Editing a minibinder against phasin

The target is phasin from Hyphomicrobiales.

Target sequence: MAEINPSAENIREMLTEALARLRKANEEYFELLERGLSSSPLPIADQAKQFCSFMQRNASATFDFGDKLVQARDVQDALKLQSEFFQGQMQALTDQARSMGESAMKAATGAFTPKN

Starting binder: SKEVVKAFKKFIKIVIDLAKKLIDIFDGDHSKEDVKKTLKKLKKKAKKKEKELEENPDENVAEEFFPFPEVIPILRAALAVAVLGLLEEEKDN

In silico complex, binder last:
Amino acid sequence: MAEINPSAENIREMLTEALARLRKANEEYFELLERGLSSSPLPIADQAKQFCSFMQRNASATFDFGDKLVQARDVQDALKLQSEFFQGQMQALTDQARSMGESAMKAATGAFTPKN
Amino acid sequence: SKEVVKAFKKFIKIVIDLAKKLIDIFDGDHSKEDVKKTLKKLKKKAKKKEKELEENPDENVAEEFFPFPEVIPILRAALAVAVLGLLEEEKDN
Repeated sequence: MAEINPSAENIREMLTEALARLRKANEEYFELLERGLSSSPLPIADQAKQFCSFMQRNASATFDFGDKLVQARDVQDALKLQSEFFQGQMQALTDQARSMGESAMKAATGAFTPKN
Repeated sequence: SKEVVKAFKKFIKIVIDLAKKLIDIFDGDHSKEDVKKTLKKLKKKAKKKEKELEENPDENVAEEFFPFPEVIPILRAALAVAVLGLLEEEKDN
């Protein structure tokens, strides 16, 4: 009766485990990278940490998307999830560009502040 | 540092392992050839990055501050392709 397709259910479990392992490895990578940046006396270190935080959020969103995608019930759900994820990523990119542009403006304004 | 490189290499090896397993799952299924081609591209790019890190372990950590920009989109595409292939297999069964 049941077309037992153990590969389908096992594949979802495998994908879920791989995503969890990837998420943990990603967290370890960015934790070590941020620690190195916090030790740096370079002025660019603050901007690098801001971009690092954005990349962490982007990677986390990708893993969250992956978890949802693995649980999709049909192709329509999977395609909808991809569309919503792409739109969210475009918004996040726009917000990050605006935030970094504001940081650059504040730095330029500070450097442009007359000392006369 | 060496610890940052080791952490990234661990991530890349997980990607390679996943790609290998997915390719094996779709092996022999002629209707899934596009899925297998996409997964093979993922594996090839991931192995290329792994080799680059082994040959130049200290050089690119800061310069390739974000090696994930190359890998994350490929991983995302591979996940999407694999799930869509899986859903089509479930529909046929």

Every structure and binding outcome here is computed, not measured.

Problem: Binder Leu18, in the first helix, touches target Ala18. How does L18Y affect the predicted favourability of binding?

Solution: It drops sharply, and no reliable complex emerges. Tyrosine may be too bulky here. The starting design remains the incumbent, the best so far and the basis for each mutant.

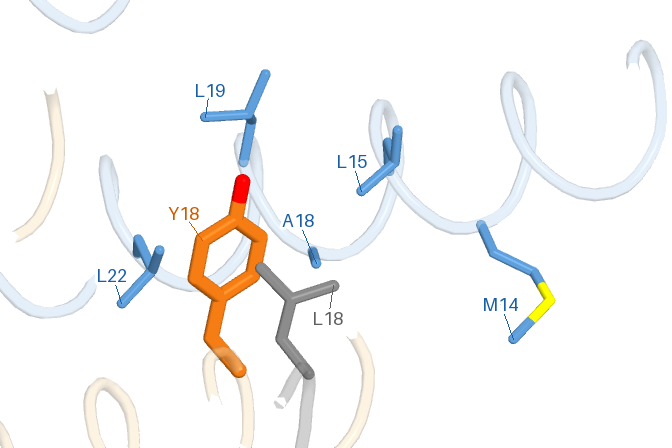
L18Y near target Ala18 and Leu22, with the old side chain gray, the new one orange and target residues blue. Each close-up shows one of several predicted models, with close polar atoms joined by dashes; the text counts only contacts that most of the models share.

Problem: Binder Lys21 and Leu22 touch target Met14, Leu22 also meets target Leu15, and binder Glu90 forms a salt bridge with target Arg12. If built, would the K21Y, L22I, E90I mutant beat the incumbent?

Solution: Probably not; it would fall far short. Its placement is uncertain. Removing the charge pair may hurt, but the edits cannot be separated.

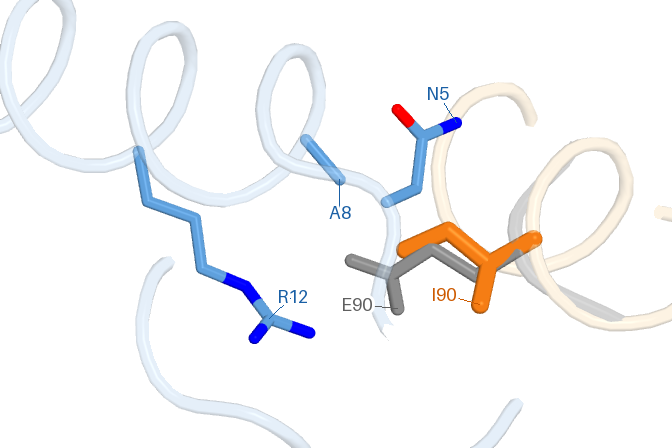
E90I beside target Asn5, Ala8 and Arg12.

Problem: Binder Leu87, in the third helix, touches target Asp74 and Val75. Would binding be better or worse after L87I?

Solution: Better, by prediction. Isoleucine keeps both partners and adds Ala72 and Arg73 of the target loop, so its branching seems to fit better. L87I enters the incumbent.

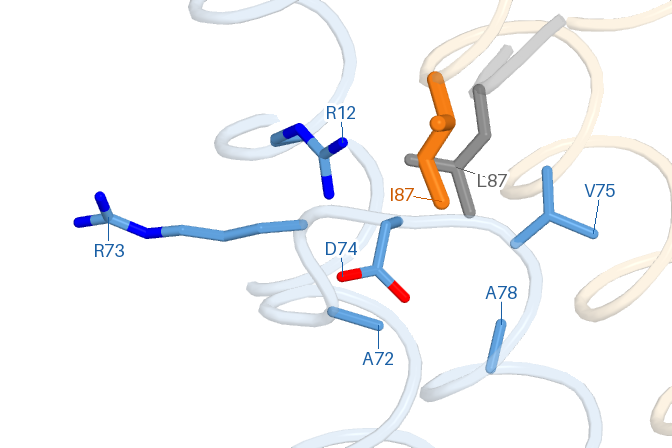
L87I beside target Ala72, Arg73, Asp74 and Val75.

Problem: Binder Leu84, in the third helix, rests on target Val75. Does the L84Y mutant hold on more tightly?

Solution: Seemingly not; its predicted grip stays similar. Tyrosine adds target Ala78, Leu79 and a hydrogen bond to Gln82, but these contacts bring no evident benefit, and leucine stays.

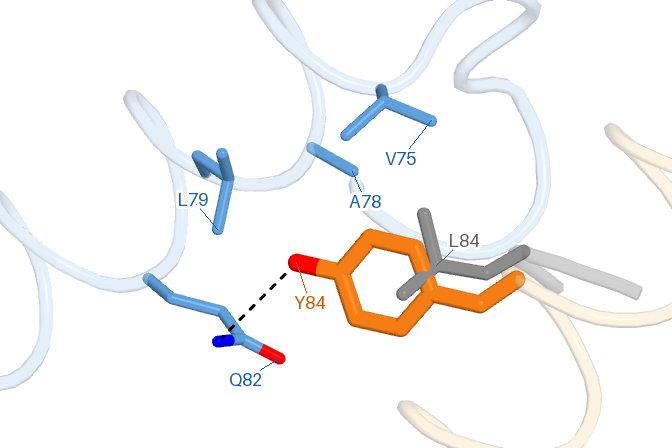
L84Y among target Val75, Ala78, Leu79 and Gln82.

Problem: Binder Phe8 meets target Tyr29, binder Ala80 grazes target Leu69 and Gln82, and binder Leu84 meets target Val75. In which direction do F8R, A80S and L84W push binding?

Solution: Downward, in the prediction. All three positions keep their partners, so the contacts explain little. Burying the more polar arginine or serine may be costly.

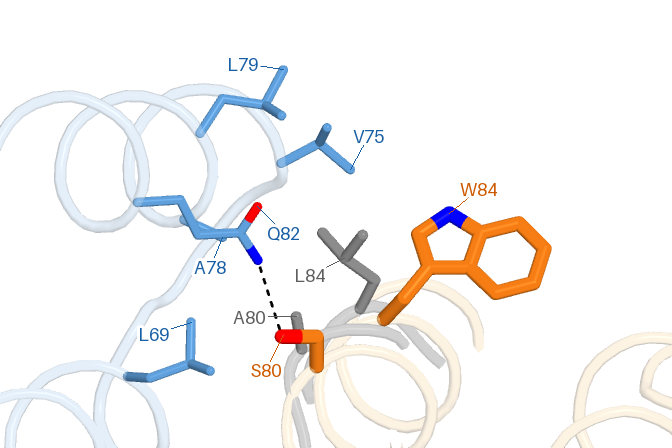
L84W and A80S near target Leu69, Val75 and Gln82.

Problem: Binder Phe11, in the first helix, lies against target Leu22, Ala25, Asn26 and Phe63. Could you say whether F11N is favourable?

Solution: It is predicted to be very unfavourable, with no dependable bound arrangement. Small, polar asparagine probably cannot cover this largely greasy patch.

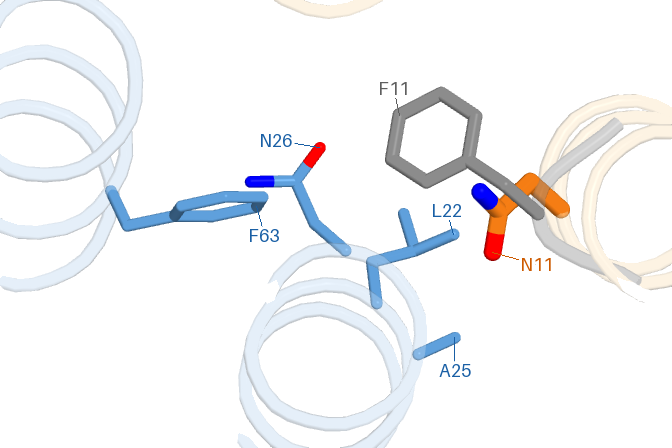
F11N facing target Leu22, Ala25, Asn26 and Phe63.

Problem: Binder loop residue Phe66 touches target Phe51 and Met55. In the binder's third helix, Phe68 meets target Phe30, and Leu86 meets target Ala8 and Ile11. How do F66I, F68L and L86F affect the favourability of binding?

Solution: It falls steeply in the model, which cannot place the binder with confidence. All three edits keep hydrophobic character, suggesting a problem of shape.

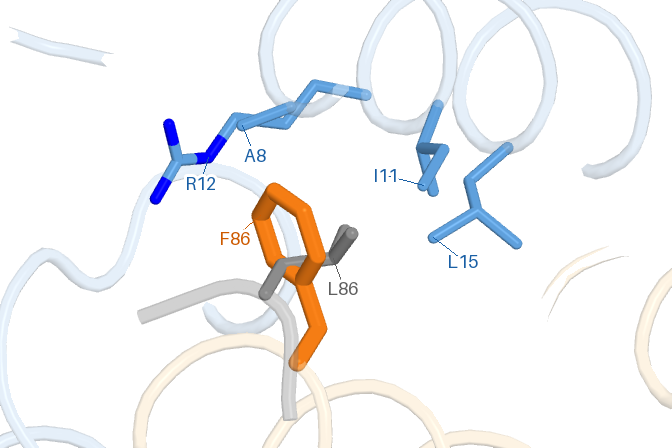
L86F near target Ala8, Ile11, Arg12 and Leu15.

Problem: Binder Phe8 touches target Tyr29, binder Ile72 touches target Thr62, and binder Leu79 skims target Leu15, Leu19 and Leu69. Would a mutant built with F8V, I72V and L79M outbind the incumbent?

Solution: Probably not; it is expected to trail badly. Both valines keep their partners and methionine settles against target Leu15 and Leu19, while binder Val4 loses target Leu32. The smaller valines may pack less fully, though the contacts hardly explain so large a drop.

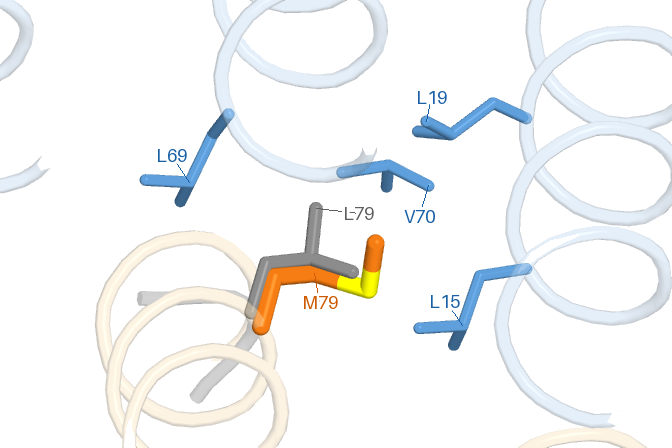
L79M among target Leu15, Leu19, Leu69 and Val70.

Problem: Binder Leu22 contacts target Met14 and Leu15, and binder Phe66 contacts target Phe51 and Met55. Would binding be better or worse after L22I and F66Y?

Solution: Much worse, by prediction. Tyrosine keeps its partners and adds a backbone hydrogen bond to target Tyr29, but isoleucine loses target Met14. Either that loss or the new hydroxyl could be responsible.

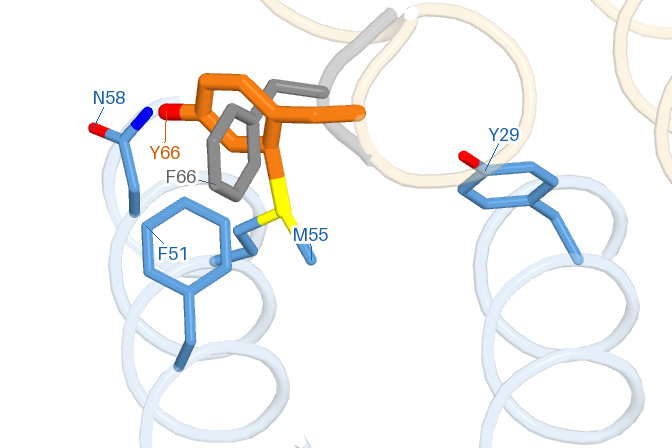
F66Y near target Tyr29, Phe51 and Met55.

Problem: Binder loop residue Glu64 brushes target Tyr29, and binder Ala80 scarcely reaches target Leu69 and Gln82. Does the E64I, A80V mutant hold on more tightly?

Solution: Seemingly yes, as modelled. Isoleucine lies against target Tyr29 and hydrogen-bonds to it through the backbone, while valine nestles against target Phe65, Leu69 and Gln82. Either or both may fill spare space, and both join the incumbent.

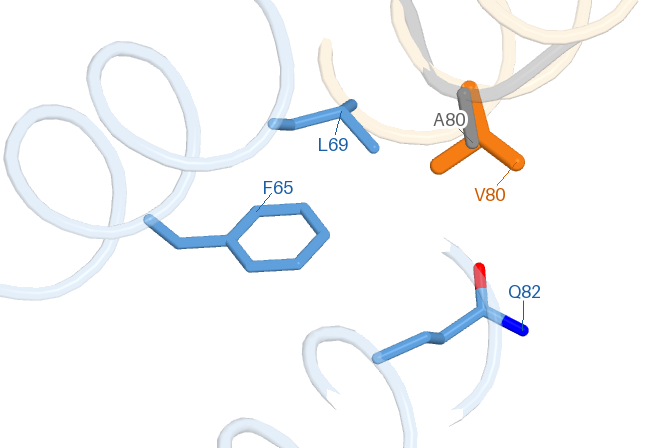
A80V beside target Phe65, Leu69 and Gln82.

Problem: Binder Ile72 touches target Thr62, and binder Ile87 covers target Ala72 through Val75. Which way do I72L and I87K push binding?

Solution: Downward, the prediction says. Leucine moves to target Ala59. Lysine hydrogen-bonds to the backbone of target Ala72 but packs only against Asp74, and nearby target Arg12 may repel it.

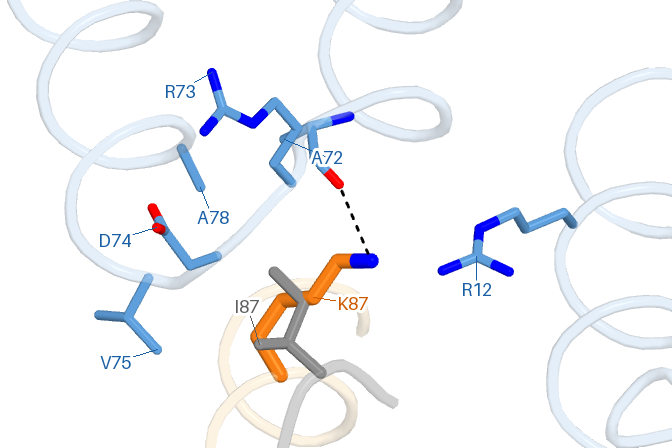
I87K near target Arg12, Ala72 and Asp74.

Problem: Binder Leu22 touches target Met14 and Leu15, binder Ile25 touches target Ile11 and Met14, and binder Val80 touches target Phe65, Leu69 and Gln82. Are L22I, I25V and V80F together a favourable change?

Solution: No, they are predicted to be unfavourable. Both first-helix positions lose target Met14, and phenylalanine trades target Phe65 for Ala78. Uncovering the methionine or overfilling position 80 could explain it.

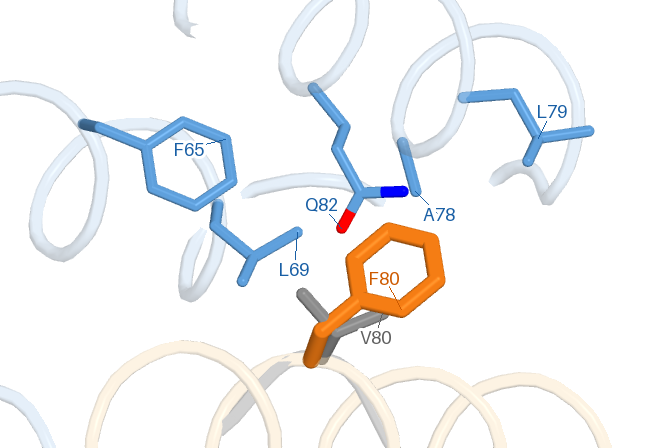
V80F among target Phe65, Leu69, Ala78 and Gln82.

Problem: Binder Ile25 meets target Ile11 and Met14, while binder Glu89 has no lasting partner. How do I25V and E89A affect the predicted favourability of binding?

Solution: It is essentially unaffected, and neither edit is kept. Alanine makes no stable contact, and valine loses target Met14, a contact that seems dispensable from this position.

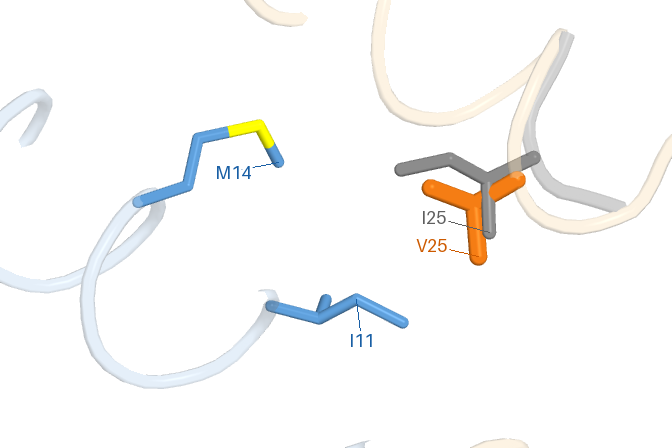
I25V beside target Ile11 and Met14.

Problem: Binder loop residue Val61 makes no consistent target contact. If built, would the V61L mutant beat the incumbent?

Solution: Probably not; they are expected to be even. Leucine also finds no lasting partner, which is likely why it matters so little.

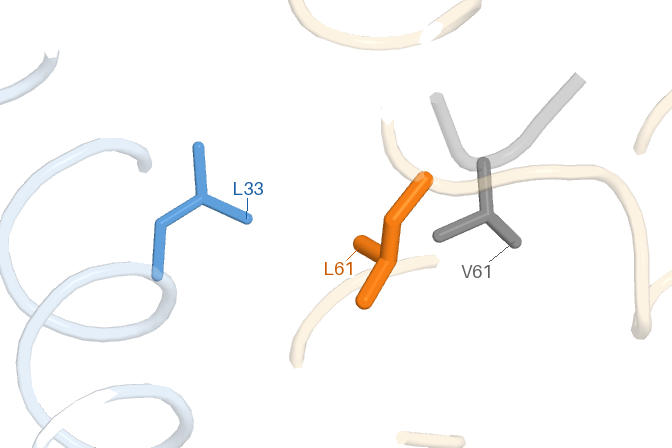
V61L near target Leu33.

Problem: Binder Phe68 touches target Asn26, Tyr29 and Phe30, binder Leu75 grazes target Leu22, and binder Ile87 covers target Ala72 through Val75. Would binding be better or worse after F68W, L75D and I87E?

Solution: Far worse, by prediction, with no trustworthy complex. Placing two acids at packing sites is a plausible cause, as is the larger ring.

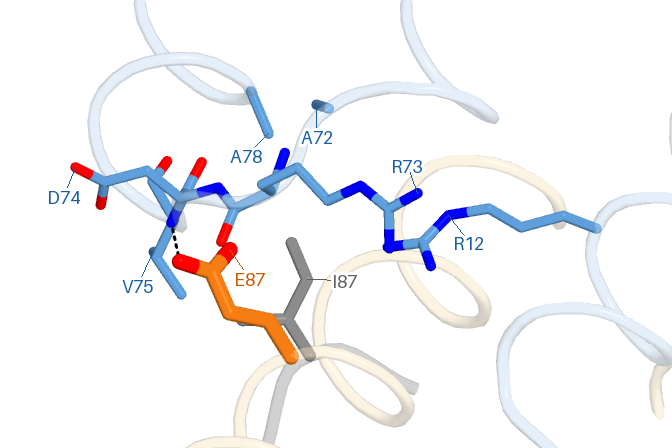
I87E near target Arg12, Arg73, Asp74 and Val75.

Problem: Binder loop residue Phe65 rests on target Leu33, Phe51 and Cys52. Does the F65V mutant hold on more tightly?

Solution: Seemingly not; its modelled grip is similar, so the incumbent stands. Valine retains target Leu33 and Phe51, suggesting that the ring is optional.

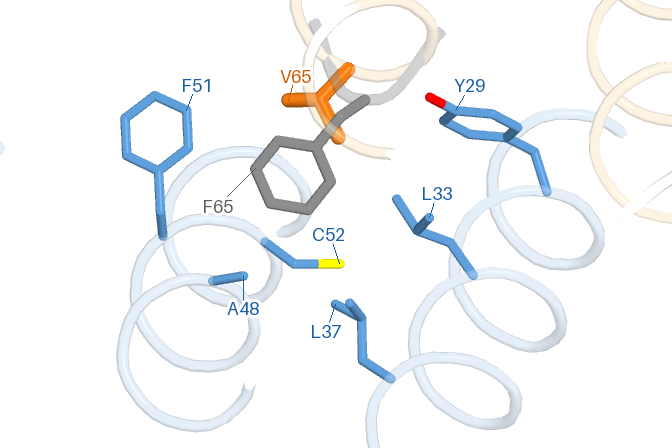
F65V near target Leu33, Phe51 and Cys52.

Problem: Binder Leu22 sits against target Met14 and Leu15. In which direction does L22H push predicted binding?

Solution: Steeply downward. Histidine holds no stable contact, the binder shifts, and the start of its first helix loses contacts with target Tyr29 and Leu32. A polar ring probably suits the greasy site poorly.

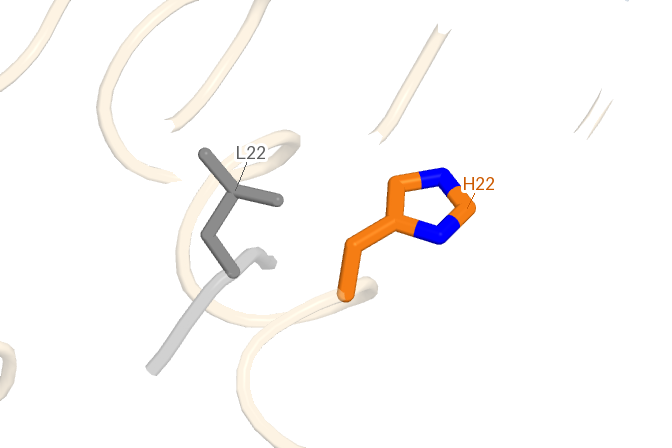
L22H, with the old binder laid onto the new pose and no target residue close enough to draw.

Problem: Binder Phe11 touches target Leu22, Ala25, Asn26 and Phe63, binder Ile72 touches target Thr62, and binder Val83 touches target Leu69. Could you say whether F11L, I72M and V83I together favour binding?

Solution: Yes, they are predicted to, and all three enter the incumbent. Leucine gives up target Leu22 and Phe63 and gains Tyr29, methionine picks up those two released residues, and isoleucine adds target Val70. The edits may complement one another, but none can be credited alone.

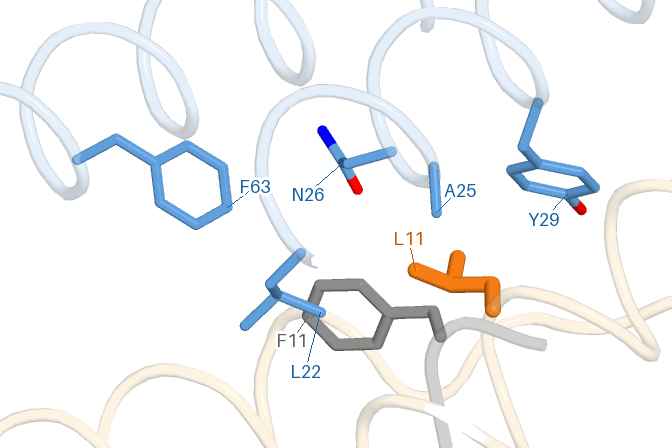
F11L near target Leu22, Ala25, Asn26, Tyr29 and Phe63.

Problem: Binder Ile12 has no regular target partner, and binder Phe68 now touches target Asn26, Met55 and Ala59. How do I12T and F68Q affect the predicted favourability of binding?

Solution: It hardly changes, and neither edit is kept. Threonine remains unengaged. Glutamine hydrogen-bonds to target Asn26 and touches Phe30 and Met55, perhaps making up for the lost ring.

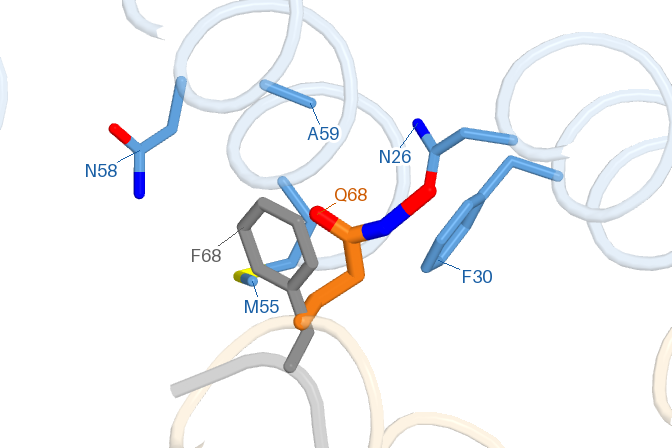
F68Q near target Asn26, Phe30 and Met55.

The best design overall carries F11L, E64I, I72M, A80V, V83I and L87I. Its interface is confidently modelled, and it is predicted to bind far better than the start.

Final binder: SKEVVKAFKKLIKIVIDLAKKLIDIFDGDHSKEDVKKTLKKLKKKAKKKEKELEENPDENVAEIFFPFPEVMPILRAALVVAILGLIEEEKDN

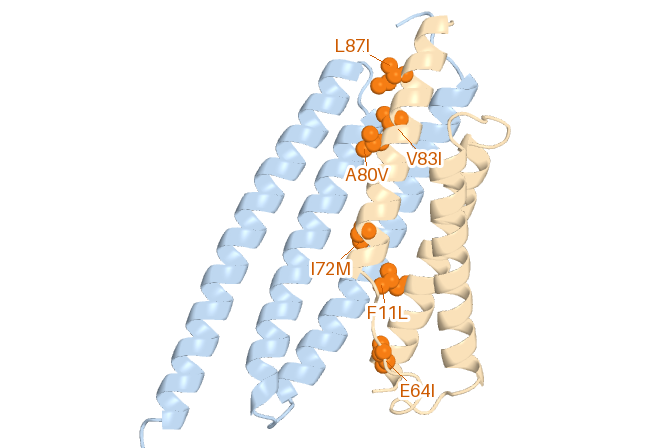
The final complex, with the target pale blue, the binder pale orange and side chains that differ from the start as orange spheres.

The predictions favour closely fitted hydrophobic side chains on the binder's first and third helices. On the first, Val4, Phe8 and Leu11 gather around target Tyr29, and Ile25 covers target Ile11, Met14 and Leu15. Leucine is the safest choice at binder position 22: every mutant replacing it fares worse, although it is not among the final design's steady contacts.

On the third helix, they favour a long, flexible Met72 against target Leu22, Thr62 and Phe63, branched Val80 and Ile83 around target Leu69, and Ile87 against target Ala72 through Val75. Binder Glu90 adds salt bridges to target Arg12 and Arg73. Of the retained edits, only L87I shows its predicted benefit in isolation. The binder tolerates Leu61, Val65, Gln68 and Tyr84 without predicted gain.

The predictions argue against asparagine at binder position 11, tyrosine at 18 and histidine at 22. Less certainly, because those edits come in groups, they also disfavour charges at 75 or 87, a large ring at 80 or 86, and replacing binder Phe8.